Researcher: This site on glutaredoxin 3 from Halomonas mixes small, nonpolar side chains on a helix and neighbouring strands with several acidic ones. A nanobody has to cover the nonpolar surface while giving those charges water or a partner.

The target is: MKAIVYSKENCGYCVRVKALLKNKGVDVTEILITDENKQHALDALTAANEGATVVVRQVPQVIIDEKYIGGYQQVCKFYGINV

The starting nanobody is: QVQLQESGGGLVEAGGSLRLSCLGSGLTFSDYLVGWFRQAPGKEREFVASIRGRDGTTNYADSVKGRFTISRDNAKNTVYLQMSSLKPEDTAVYYCAGLSGSRDLVWGQGTQVTVSS

Modeller: The structures are computed, and each change in binding is a model's estimate of the interface, with nothing measured. Numbering runs sequentially along each chain, without an antibody scheme.

At the start, the binder's framework residues F37, R45, F47 and W107 meet the target's helix around H40, D43 and A47. L33 in CDR1 lies against the target's A47, A48 and E66. CDR2 faces the acidic E50, D65 and E66, while CDR3 reaches the helix and the strand residues I4, Y6, T29 and I31.

Researcher: What does the mutation D104W in CDR3 do?

Modeller: It is predicted to destabilize the complex severely. The aspartate hydrogen-bonds to the target's Y6 and rests against I31, whereas the tryptophan variant has no reliable placement. An indole is far bulkier and cannot accept that hydrogen bond as a carboxylate does, and either could matter. The starting sequence remains the working design.

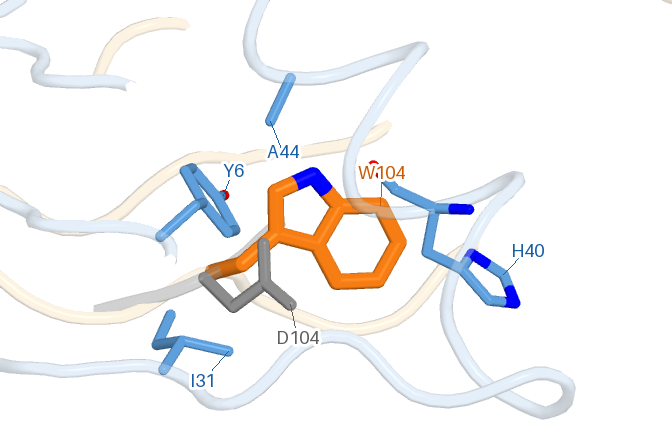
D104W near the target's Y6, I31, H40 and A44, with the old side chain gray, the new one orange and target residues blue. Dashes in these pictures mark polar contacts in a single prediction; the text follows the consensus of the predictions, so the two can differ.

Researcher: And S102D, in the same loop?

Modeller: The prediction is a destabilized complex, so serine stays. S102 makes a backbone hydrogen bond to the target's T29, and with aspartate the docking becomes uncertain. Aspartate has the same backbone groups, so its charge or an effect on loop shape may be responsible.

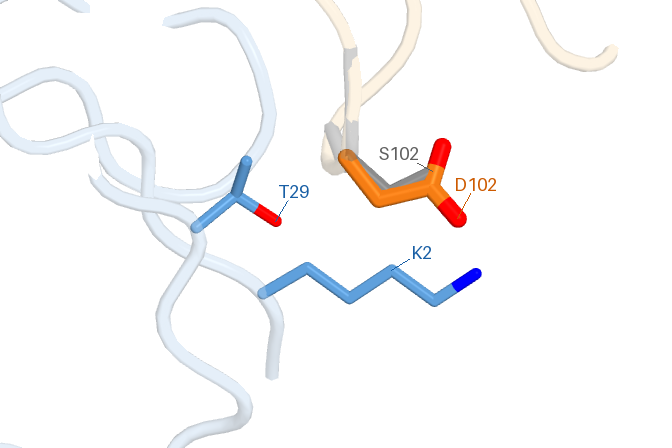
S102D with the target's K2 and T29.

Researcher: What about R52S in CDR2, together with S100G and G101A in CDR3?

Modeller: These are predicted to stabilize the complex and become part of the working design. Position 52 trades a salt bridge with the target's E50 for a hydrogen bond to E66, and the binder's R54 gains contact with E66, including a backbone hydrogen bond. A101 settles against the target's K2, which glycine only grazed. Position 100 still just brushes I4, and the binder's F47 loses contact with A47. CDR2 may sit better around E66, but no single mutation can take the credit.

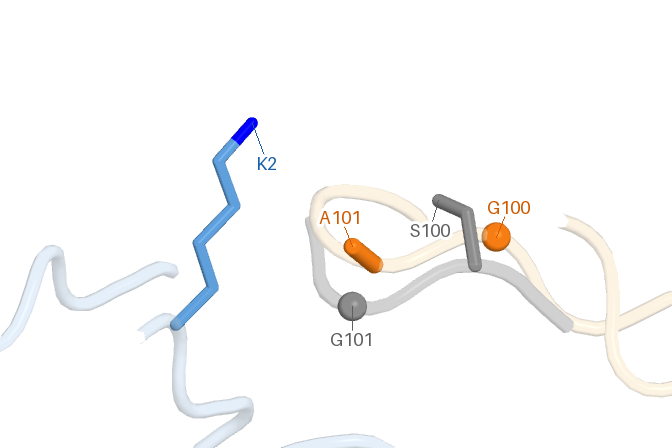
G101A and S100G with the target's K2.

Researcher: How does R103V in CDR3 fare?

Modeller: It is expected to destabilize the complex, and arginine is retained. R103 skims the target's I4 and I31, valine skims only I4, and the binder's D104 gains a hydrogen bond to H40. That hardly explains the loss, though arginine's charge may suit an acidic target.

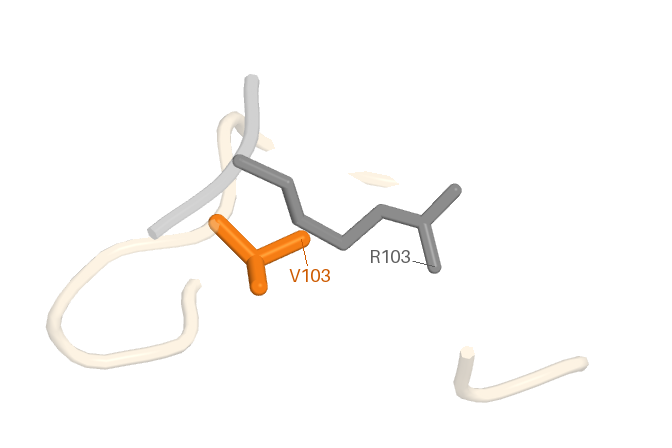
R103V, with no target residue close enough to draw.

Researcher: Suppose L33F in CDR1, S50K in CDR2 and L99S in CDR3 come together.

Modeller: A large destabilization is predicted, and none is kept. Beforehand, L33 contacts the target's A47 and E66, S50 is at the edge of A47, and L99 leans on I4. Afterwards, no dependable arrangement emerges. Crowding near the helix and lost nonpolar contact at I4 are both plausible, but cannot be separated.

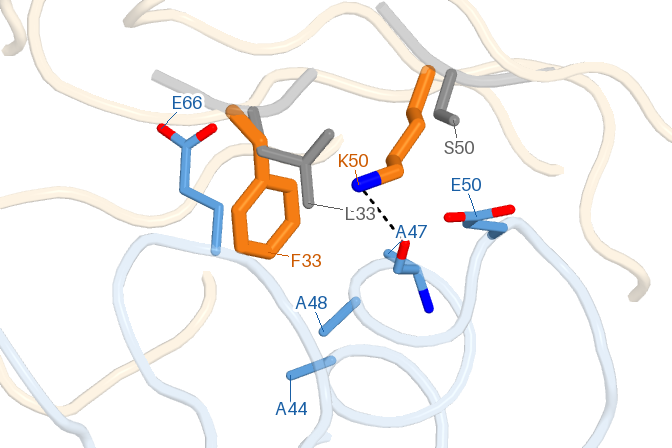
L33F and S50K with the target's A44, A47, A48, E50 and E66.

Researcher: What happens with L33I alone?

Modeller: Predicted stability is essentially unchanged, so the working design keeps leucine. Isoleucine preserves the contacts with the target's A47 and E66 and adds A48, while the binder's L99 shifts from I4 to A44. An aliphatic side chain of the same size appears to cover these alanines equally well.

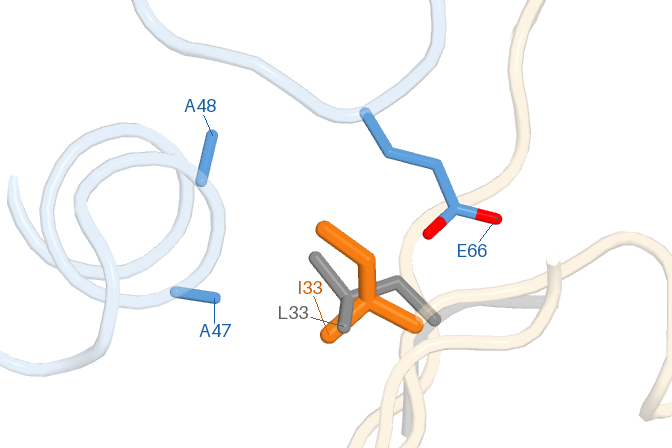
L33I with the target's A47, A48 and E66.

Researcher: And L33H?

Modeller: Histidine is predicted to destabilize the complex sharply and is dropped. Leucine's fit against the target's A47 and E66 gives way to an uncertain binding mode. A flat, polar ring is probably a poor match for alanine methyl groups, which offer no hydrogen bonds.

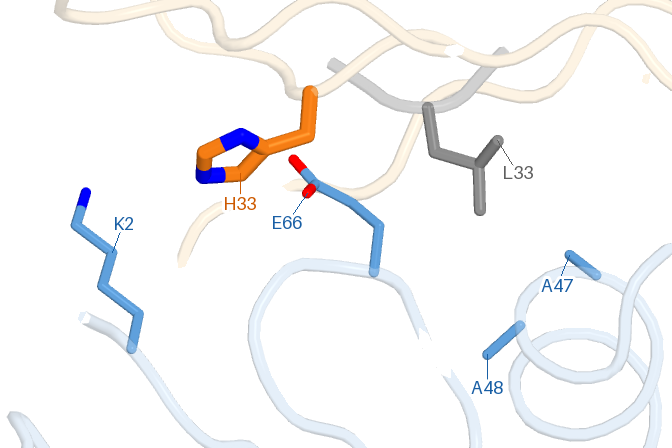
L33H with the target's K2, A47, A48 and E66.

Researcher: What follows from S52K and G53N in CDR2, plus D104F?

Modeller: The computed complex is greatly destabilized, so the working design stands. S52 and the backbone of G53 both hydrogen-bond to the target's E66, and D104 engages Y6 and I31. The variant cannot be placed with confidence. D104F echoes the tryptophan substitution, but larger side chains beside E66 could also contribute.

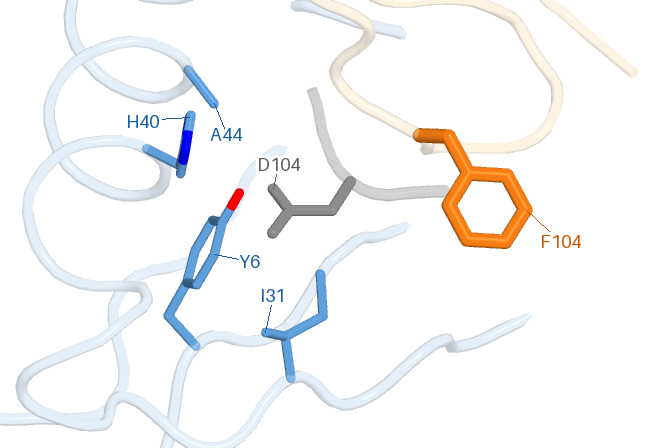
D104F with the target's Y6, I31, H40 and A44.

Researcher: How about the binder's D31Y and Y32N in CDR1, with S102N?

Modeller: They are predicted to destabilize the complex heavily and are not carried forward. Binder positions 31 and 32 only graze the target's E66, before and after. S102 by now just brushes the target's K2 and T29, and asparagine brushes T29 alone. Such faint contacts do not account for the size of the effect.

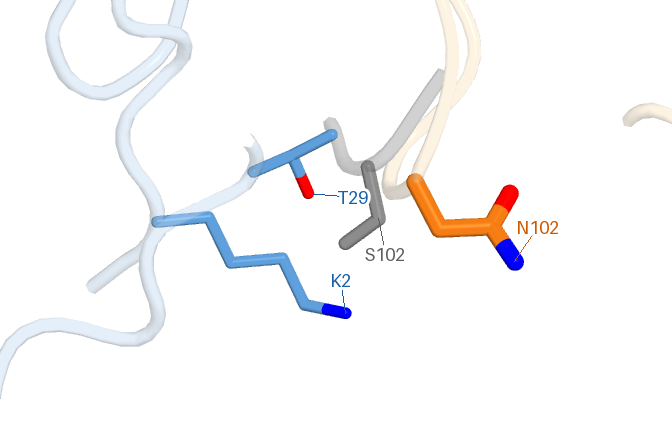
S102N with the target's K2 and T29.

Researcher: What does F29L do in the binder's CDR1?

Modeller: It stabilizes the predicted complex and joins the working design. Neither phenylalanine nor leucine has a lasting contact with the target, so the contacts give no explanation. This position often points into the nanobody's own core, and a smaller residue might adjust how CDR1 sits.

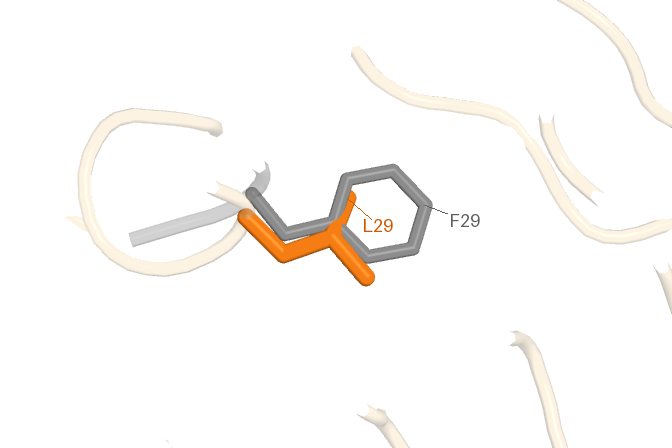
F29L, with no target residue near enough to show.

Researcher: And N59Q in CDR2?

Modeller: This step is predicted to destabilize the complex, leaving asparagine in place. Both amides lie against the target's E50. Glutamine's extra methylene may make the fit less comfortable, although the contacts show no difference.

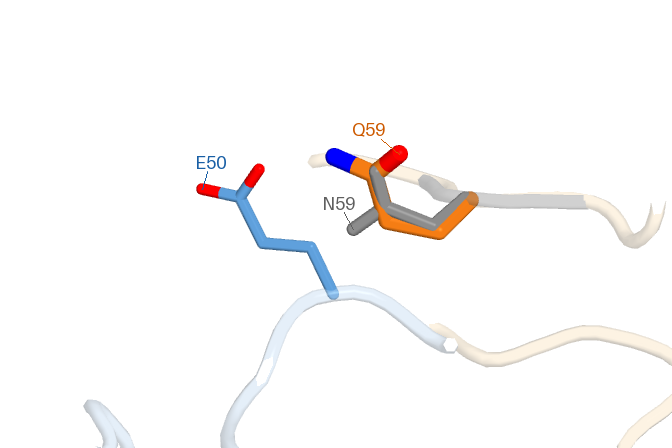
N59Q with the target's E50.

Researcher: What if S52V and N59D are combined with D104L?

Modeller: The expected result is a strongly destabilized complex, and all are discarded. With the docking unresolved, the new contacts are unknown. Valine lacks the hydroxyl that S52 offers the target's E66, aspartate would bring a like charge toward E50, and leucine cannot reproduce D104's hydrogen bond to Y6. Any of these could be costly.

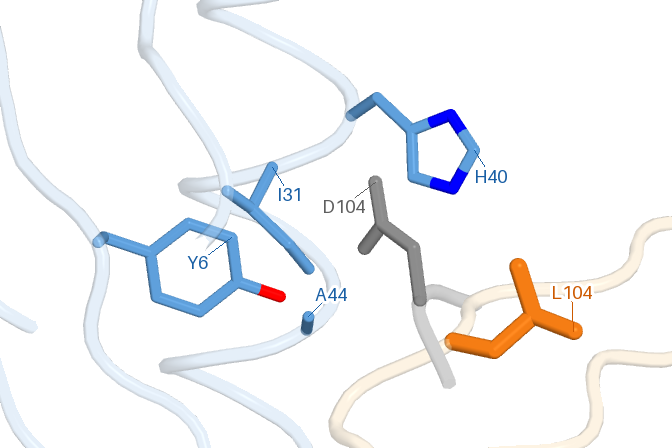
D104L, with the variant laid onto the earlier design's pose, beside the target's Y6, I31, H40 and A44.

Researcher: What about the binder mutations L29F, R54S and R103I?

Modeller: Together they are predicted to destabilize the complex substantially, and the working design is unchanged. L29 has no steady target contact, R54 lies against the target's E66 and hydrogen-bonds to it through the backbone, and R103 skims I4. The variant finds no well-defined position. It undoes an earlier gain and removes two positive charges facing an acidic partner, so the blame may be shared.

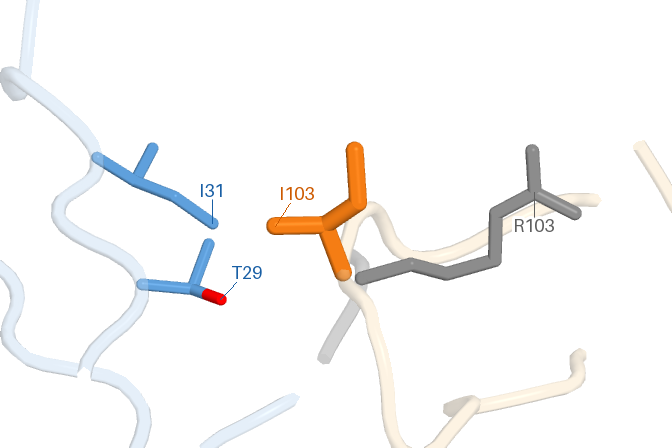
R103I with the target's T29 and I31.

Researcher: How does L33Y compare?

Modeller: A steep loss of complex stability is predicted, so leucine stays. Its contacts with the target's A47 and E66 have no trustworthy counterpart in the tyrosine model. Taken with histidine and isoleucine, this suggests a space suited to a compact aliphatic group and poorly suited to rings.

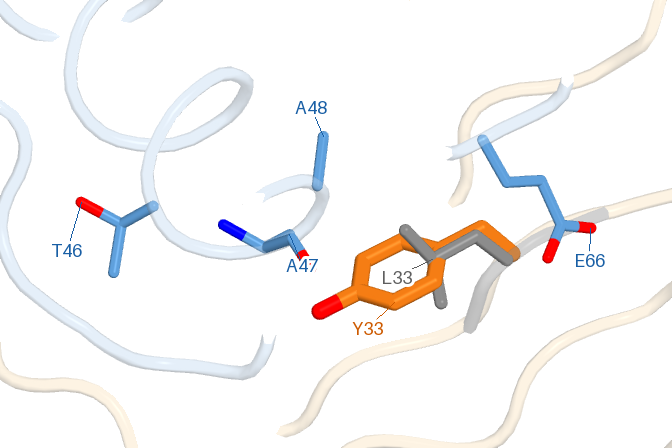
L33Y, with the variant overlaid on the earlier design's pose, beside the target's T46, A47, A48 and E66.

Researcher: What does L105M in CDR3 do?

Modeller: Methionine is predicted to stabilize the complex and enters the working design. Like leucine, it rests against the target's D43 and A44, and the binder's R45 now adds a hydrogen bond to H40. A flexible, unbranched side chain may let the helix settle more closely against the framework.

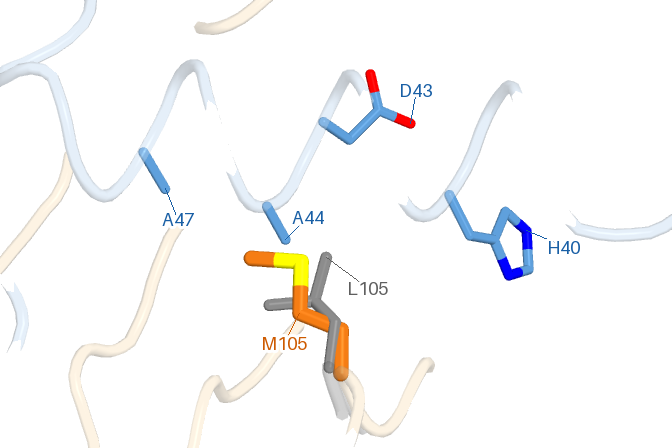
L105M with the target's H40, D43, A44 and A47.

Researcher: And M105Y?

Modeller: In the prediction it destabilizes the complex, so methionine remains. Tyrosine contacts the target's I31 instead of D43 and A44. The binder's R45 loses its hydrogen bond to H40, and D104 loses both Y6 and I31. The ring seems too large for methionine's place and apparently disturbs its neighbour.

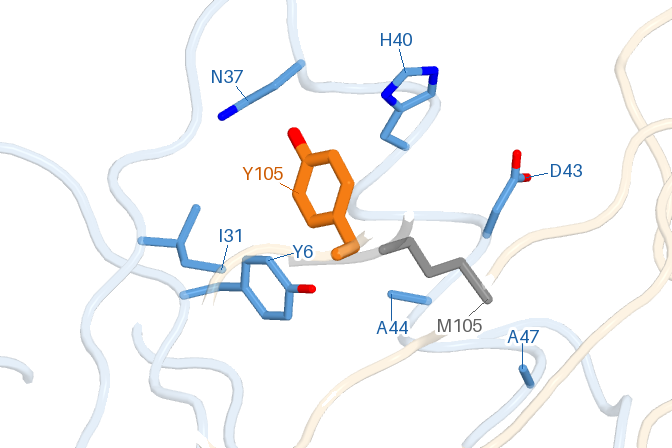
M105Y with the target's Y6, I31, N37, H40, D43, A44 and A47.

Researcher: What is the effect of G100D in CDR3?

Modeller: It is predicted to destabilize the complex drastically, and glycine is kept. Both residues make only glancing contact with the target's I4, which leaves the result unexplained. Since the starting design accommodates serine here, the trouble may be aspartate's charge or bulk near a nonpolar surface.

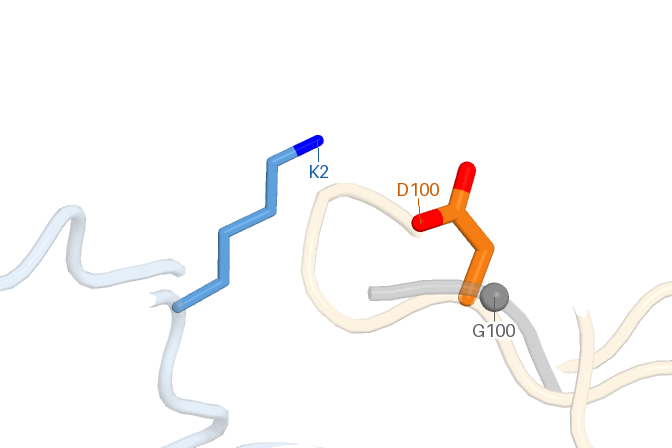
G100D with the target's K2.

Researcher: What about R54K in CDR2?

Modeller: The modelled complex is about as stable as before, and the working design retains arginine. Either residue lies against the target's D65 and E66, forms a salt bridge with D65 and hydrogen-bonds to E66 through its backbone. A long, positive side chain appears sufficient.

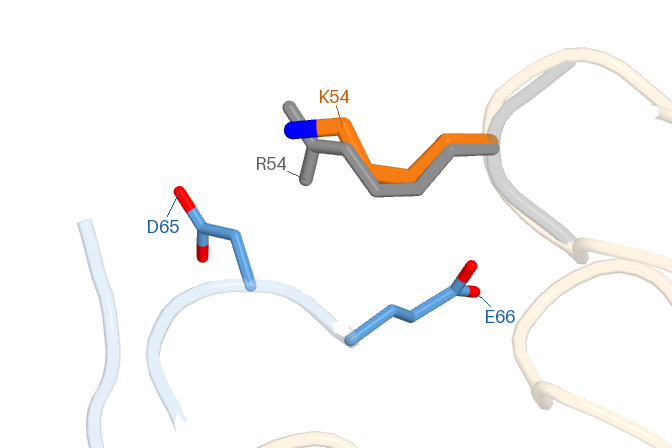
R54K with the target's D65 and E66.

Researcher: And T57S, also in CDR2?

Modeller: No real change in stability is predicted, so threonine stays. Neither residue keeps a contact with the target, consistent with the lost methyl group mattering little.

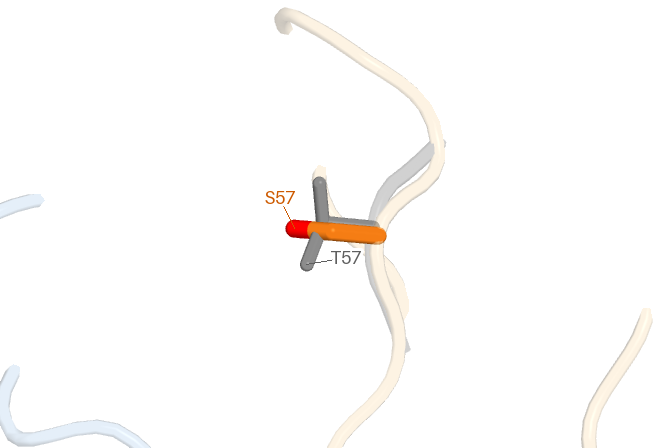
T57S, with no target residue within drawing range.

Researcher: Which design comes out best overall?

Modeller: The one carrying F29L, R52S, S100G, G101A and L105M. It is predicted to form a much more stable complex than the starting nanobody, with a confidently modelled interface.

Its sequence is: QVQLQESGGGLVEAGGSLRLSCLGSGLTLSDYLVGWFRQAPGKEREFVASISGRDGTTNYADSVKGRFTISRDNAKNTVYLQMSSLKPEDTAVYYCAGLGASRDMVWGQGTQVTVSS

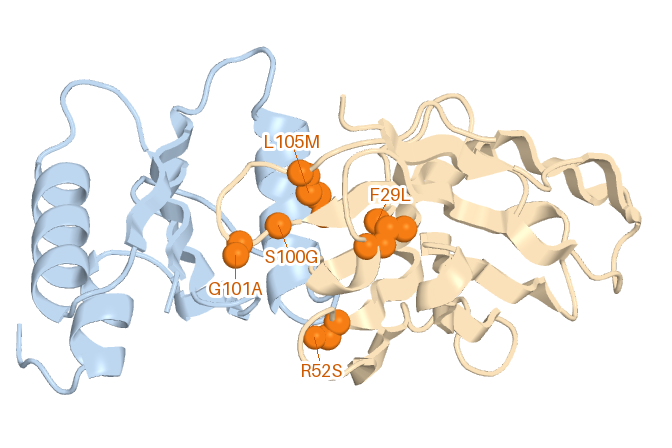
The whole final complex, with the target pale blue, the binder pale orange and side chains that differ from the start as orange spheres.

Researcher: So what does this target want from a binder?

Modeller: Against the target's helix, the predictions favor leucine or isoleucine at binder position 33 and methionine at 105. The framework's F37, R45, F47 and W107 complete that surface, though none is varied here.

At the target's acidic D65 and E66, they favor arginine or lysine at binder position 54, alongside S52 and G53, whose individual contributions are not isolated. Opposite E50, asparagine is preferred to glutamine at 59.

Along the strands, the favored CDR3 keeps D104 for its hydrogen bond to the target's Y6, L99 against I4, small residues at 100 to 102, and R103. Away from the interface, leucine is preferred to phenylalanine at binder position 29.

The predictions argue against rings at binder positions 33, 104 and 105, aspartate at 100 or 102, and valine at 103. Overall, they favor modestly sized nonpolar side chains over the target's alanines, with hydrogen-bond donors and positive charge facing its carboxylates.